Target, a bacterial heavy metal transport/detoxification protein: MPSVTVKGMSCNHCKMSVTKAVAGVSGVKDVDVSLEKGEAAWTESAPVDVDAVKAAIRKAGFDVE

Starting antibody Fv: VH: EVQLVESGGGLVQPGGSLRLSCAASGFTFSDYLMNWVRQAPGKGLEWVGQILNKSNGSTTHYAESVKGRFTISRDDSKNSLYLQMNSLKTEDTAVYYCARHNDDGGKDFYWGQGTTVTVSS VL: DIVMTQTPLSLSVTPGQPASISCKSSQSLLALDGKNYLNWVLQKPGQSPQRLIYEASNRDSGVPDRFSGSGSGTDFTLKISRVEAEDVGVYYCMQVFKIFTFGQGTKLEIK

The site comprised target loop residues K7 to C11, L35, E36 and G61 to D63, together with helical residues N12, H13, C14, M16, S17, K20 and A60. In the starting design, the heavy chain faced S10 to H13, L35 and E36, while the light chain reached S10, H13, S17, K20, G61 and F62. Numbering ran sequentially along each chain, with no antibody scheme applied. All structures and binding effects were computed rather than measured.

## Variant 1: light-chain K98E

The light-chain K98E variant was expected to bind the target more weakly than the starting design. In CDR-L3, K98 had hydrogen-bonded to the backbone of target G61 and rested against F62. The glutamate variant could not be placed reliably. A carboxylate cannot replace lysine as a hydrogen-bond donor, and it may have been repelled by nearby target D63. The starting design remained the incumbent.

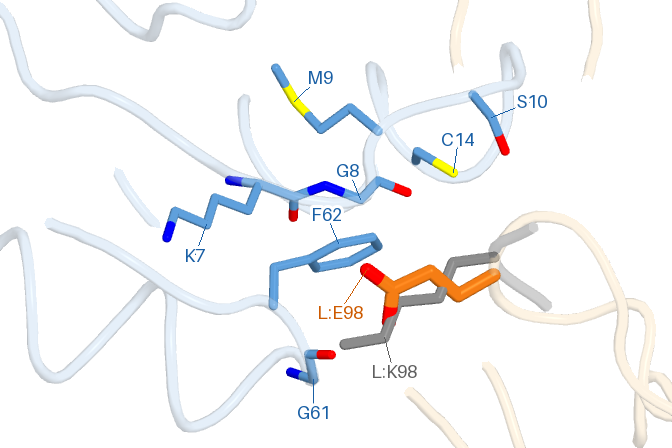
Light-chain K98E overlaid on the earlier pose near target G8, G61 and F62, with the old side chain gray, the new one orange and target residues blue. Here and below, any dashes link polar atoms that lie close in one sampled model; the text counts only contacts that most of the models share.

## Variant 2: heavy-chain G57D, light-chain F97S and K98V

Given heavy-chain G57D with light-chain F97S and K98V, the antibody was predicted to bind worse. Heavy-chain G57, in CDR-H2, had only grazed target E36. Light-chain F97, in CDR-L3, had lain against target H13 and F62, and K98 had bonded to G61. No dependable pose emerged. Losing the ring, losing the positive charge and adding an acid beside E36 could each have contributed. None was kept.

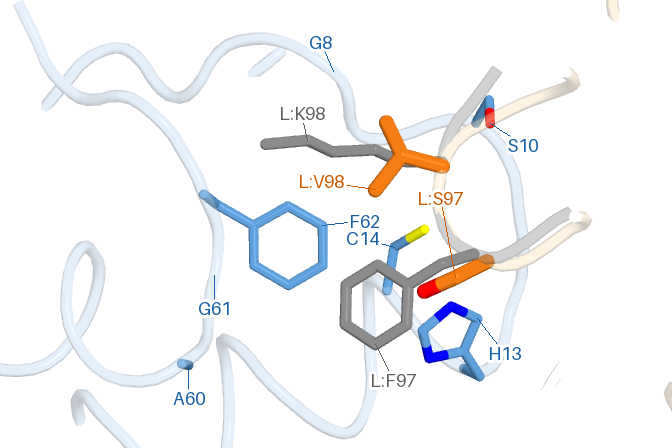
Light-chain F97S and K98V overlaid on the earlier pose near target H13, G61 and F62.

## Variant 3: light-chain F97N

The light-chain F97N variant showed greatly reduced predicted binding and was dropped. F97 had combined a hydrogen bond from its backbone to target H13 with packing against H13 and F62. The new pose was uncertain, but a small polar amide probably could not replace the broad face of a phenyl ring beside those aromatic residues.

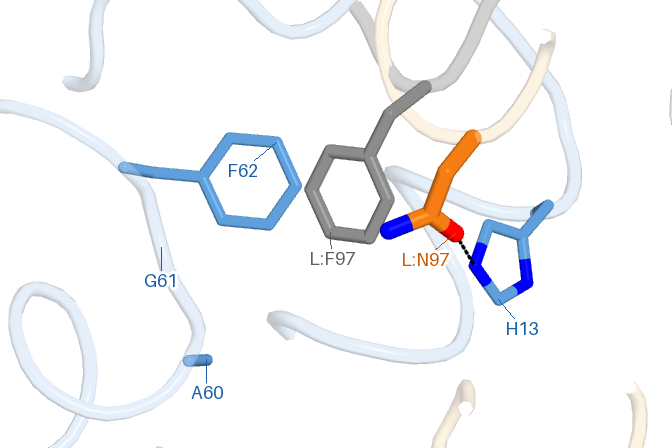
Light-chain F97N with target H13, A60, G61 and F62.

## Variant 4: light-chain K98L

With light-chain K98L, modelled engagement with the target was severely impaired. Leucine could in principle mimic the hydrocarbon part of lysine against target F62, but it offered neither a charge nor a donor for the G61 backbone. Although its contacts were unresolved, the result suggested that hydrophobic bulk alone was insufficient here. K98 stayed.

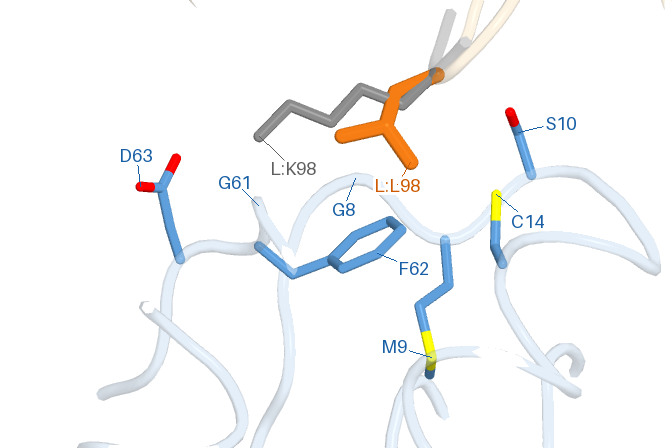
Light-chain K98L overlaid on the earlier pose near target G61, F62 and D63.

## Variant 5: light-chain L32S

The light-chain L32S variant was expected to bind about as tightly as the incumbent. In CDR-L1, leucine had leaned on S17 and K20 of the target helix. Serine gave up K20, stayed against S17 and formed a hydrogen bond to it. The polar contact apparently offset the lost packing, and the incumbent was unchanged.

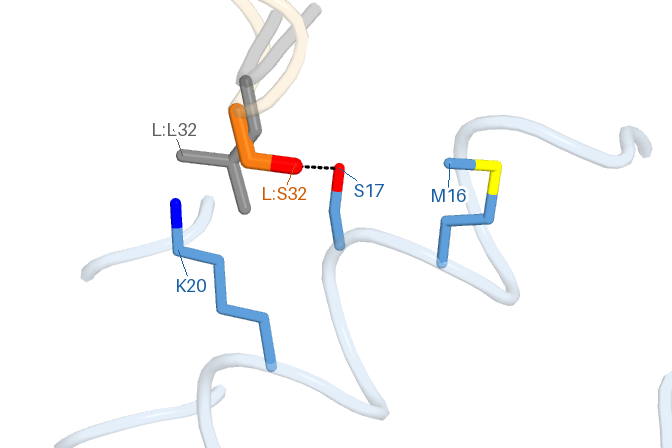
Light-chain L32S with target M16, S17 and K20.

## Variant 6: heavy-chain G57R

Given heavy-chain G57R, the antibody was predicted to bind much as before. Arginine lay against target E36, which glycine had hardly reached, but formed no salt bridge despite the opposite charges. The added contact may have been too modest to pay for ordering a long, flexible side chain. G57 was retained.

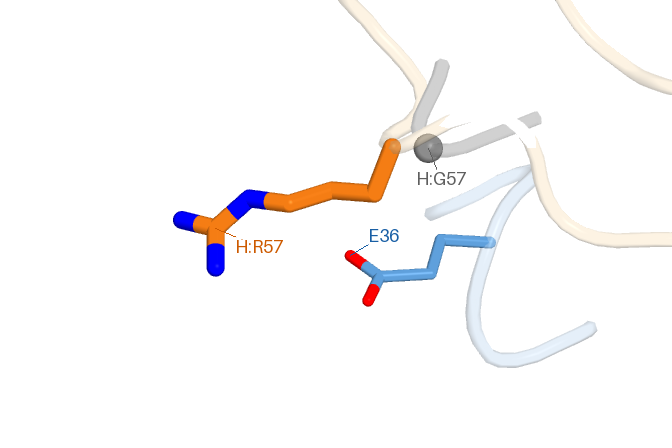
Heavy-chain G57R with target E36.

## Variant 7: light-chain I99L

The light-chain I99L variant showed improved predicted binding and became the incumbent. In CDR-L3, I99 had hydrogen-bonded through its backbone to target S10, whereas leucine packed against G8. Glycine leaves the backbone exposed to close approach, and moving the side-chain branch one carbon outward may have let leucine fit that surface better.

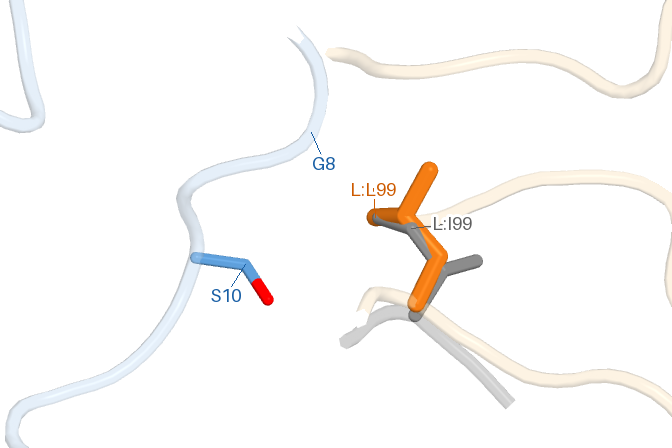
Light-chain I99L with target G8 and S10.

## Variant 8: light-chain Y37F

With light-chain Y37F, computed engagement was roughly preserved. This CDR-L1 position met target H13 both before and after the mutation, which suggested that the ring supplied the contact and the hydroxyl added little. The incumbent kept Y37.

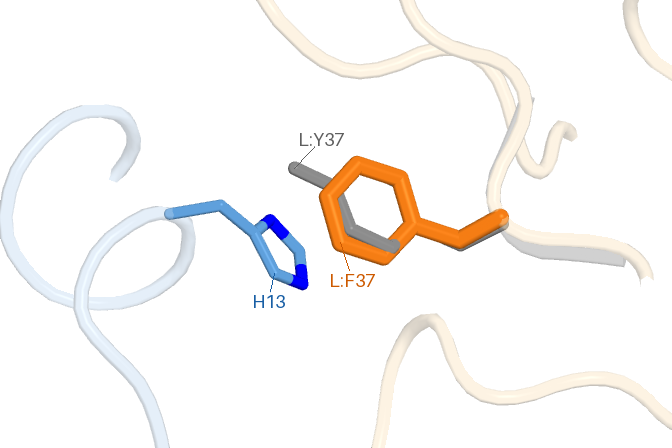
Light-chain Y37F with target H13.

## Variant 9: heavy-chain L52F and D103F, light-chain L99F

The variant combining heavy-chain L52F and D103F with light-chain L99F was expected to bind far more weakly than the incumbent. Heavy-chain L52, in CDR-H2, had touched target S10, while D103, in CDR-H3, had contacted C11 and N12 and bonded to the N12 backbone. Light-chain L99 had covered target G8. The model gave no trustworthy arrangement for the variant. The larger rings may have crowded this stretch of the target, though no single mutation could be blamed. All were discarded.

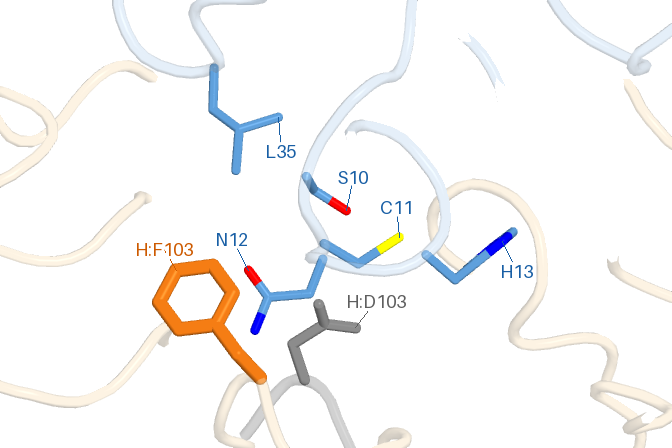
Heavy-chain D103F overlaid on the earlier pose near target C11, N12 and H13.

## Variant 10: light-chain F97Q

Given light-chain F97Q, the antibody was predicted to bind far worse. In the incumbent, F97 sat among target H13, G61 and F62, and the glutamine variant could not be positioned with confidence. Glutamine is longer than asparagine yet also fared badly, so the missing feature was probably a broad nonpolar surface rather than reach. F97 stayed.

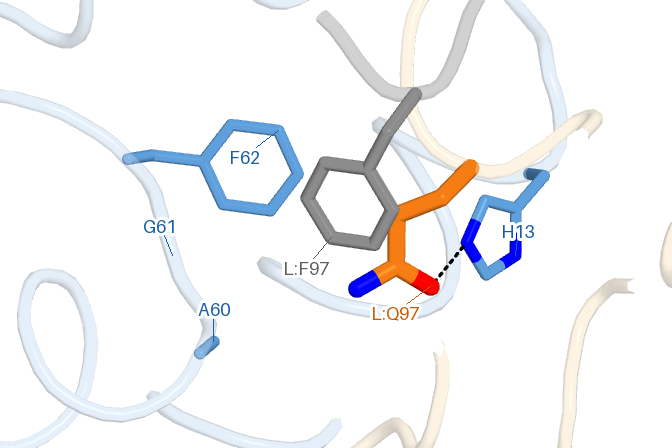
Light-chain F97Q with target H13, A60, G61 and F62.

## Variant 11: light-chain K98R

The light-chain K98R variant showed stronger computed binding and became the incumbent, carrying I99L with it. By this stage K98 had contacted target G8 and F62, bonded to the G61 backbone and formed a salt bridge with D63. Arginine kept all of these except the G8 contact, so the contacts alone did not explain the gain. Its flat guanidinium group may have offered better geometry for serving G61 and D63 together.

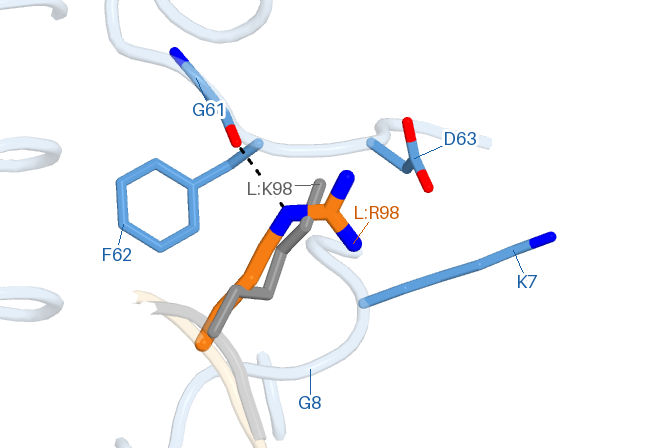
Light-chain K98R with target G8, G61, F62 and D63.

## Variant 12: heavy-chain D103S, light-chain F97Y and R98E

With heavy-chain D103S plus light-chain F97Y and R98E, predicted engagement was greatly impaired. Heavy-chain D103 had touched target C11, light-chain F97 had met H13, G61 and F62, and light-chain R98 had paired with D63. The new contacts could not be assigned. Charge reversal beside D63 was a plausible cause, consistent with K98E, but the other mutations may have shared in the loss. The incumbent stood.

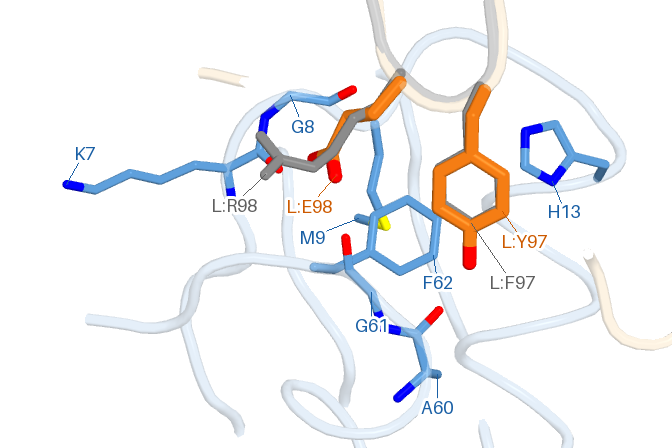
Light-chain F97Y and R98E overlaid on the earlier pose near target H13, G61 and F62.

## Variant 13: light-chain L32S

On the updated background, light-chain L32S was again expected to bind about as tightly as the incumbent. As before, serine exchanged contact with target K20 for a hydrogen bond to S17, apparently an even trade. It was not adopted in this round.

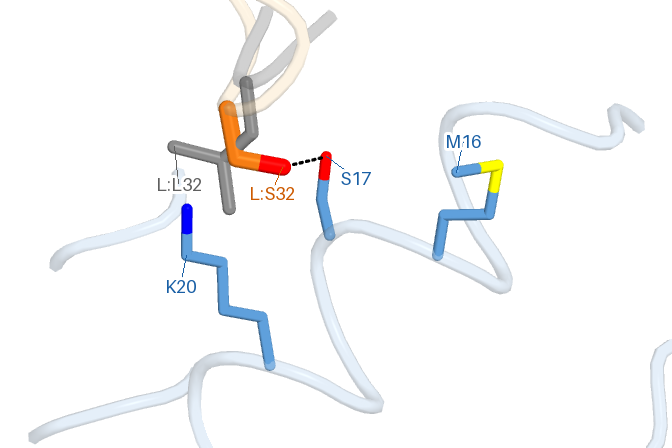
Light-chain L32S with target M16, S17 and K20.

## Variant 14: heavy-chain N102S and D103V, light-chain L32S

Given heavy-chain N102S and D103V with light-chain L32S, the antibody was predicted to bind better, and all three mutations entered the incumbent. In CDR-H3, N102 had made no consistent contact, and serine only brushed target C11. D103 had touched just C11, whereas valine packed against C11 and N12 and made a backbone-to-backbone hydrogen bond with N12. Light-chain S32 bonded to target S17 through both backbone and side chain.

Other contacts shifted too. Heavy-chain D104 gained a hydrogen bond to target N12, the backbone of light-chain V96 gained one to H13, and light-chain R98 reached G8, while light-chain F97 lost its packing against H13. Since L32S alone had been neutral, the CDR-H3 changes probably mattered, perhaps by reseating the loop, but neither was tested alone and cooperation with S32 remained possible.

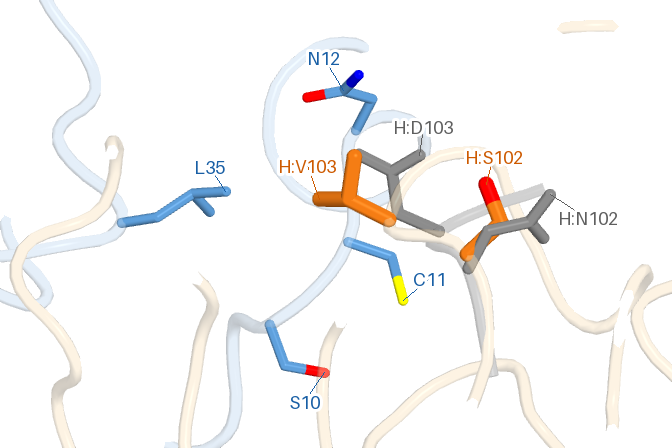
Heavy-chain D103V and N102S with target S10, C11, N12 and L35.

## Variant 15: heavy-chain G57D

The heavy-chain G57D variant showed sharply reduced predicted binding and was rejected. Where glycine had skimmed target E36, aspartate pressed against it. Because the larger arginine had been tolerated on an earlier background, repulsion between the carboxylates seemed a likelier cause than size.

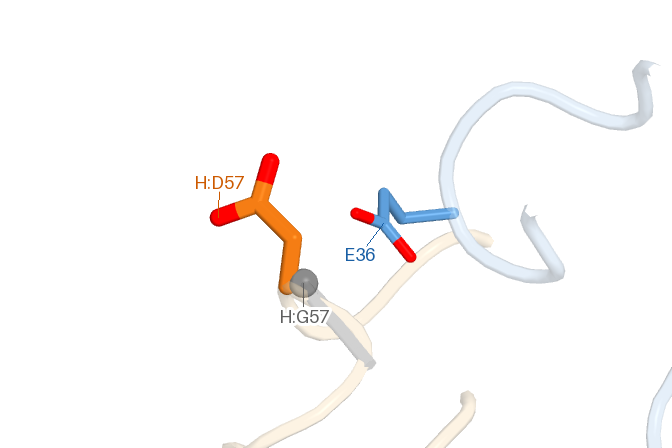
Heavy-chain G57D with target E36.

## Final design

The best design overall was variant 14: VH: EVQLVESGGGLVQPGGSLRLSCAASGFTFSDYLMNWVRQAPGKGLEWVGQILNKSNGSTTHYAESVKGRFTISRDDSKNSLYLQMNSLKTEDTAVYYCARHSVDGGKDFYWGQGTTVTVSS VL: DIVMTQTPLSLSVTPGQPASISCKSSQSLLASDGKNYLNWVLQKPGQSPQRLIYEASNRDSGVPDRFSGSGSGTDFTLKISRVEAEDVGVYYCMQVFRLFTFGQGTKLEIK

It carried heavy-chain N102S and D103V and light-chain L32S, K98R and I99L. Its interface was modelled with confidence, and it was predicted to bind far better than the starting design.

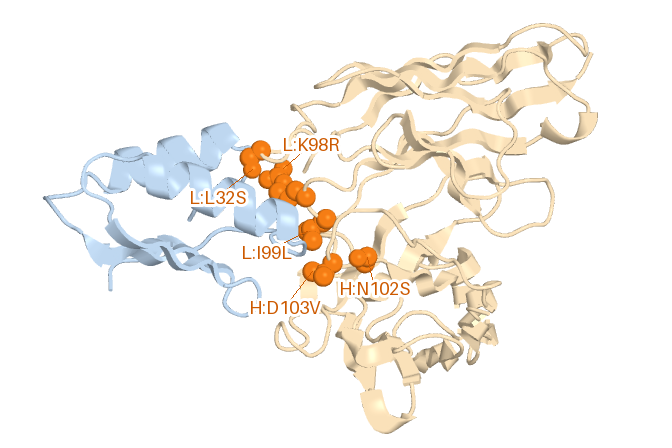
The final complex, with the target pale blue, the antibody pale orange and side chains that differ from the start as orange spheres.

## What the target wanted

The predictions placed particular weight on light-chain CDR-L3. They favored phenylalanine at 97 against target G61 and F62, a positively charged donor at 98 beside F62 and D63, with arginine ahead of lysine, and leucine at 99 over G8. In heavy-chain CDR-H3, they favored serine at 102 and valine at 103 near target C11 and N12, as a set with light-chain S32.

Heavy-chain L33, Q50, L52, N56, T59 and H61 supported the final interface along target G8 to S10, L35 and E36. Light-chain 37 accepted tyrosine or phenylalanine against target H13, and light-chain 32 accepted leucine or serine against S17.

The predictions argued against polar amides at light-chain 97, an acidic or purely aliphatic residue at light-chain 98, an acid at heavy-chain 57 facing target E36, and simultaneous phenylalanines at heavy-chain 52 and 103 and light-chain 99.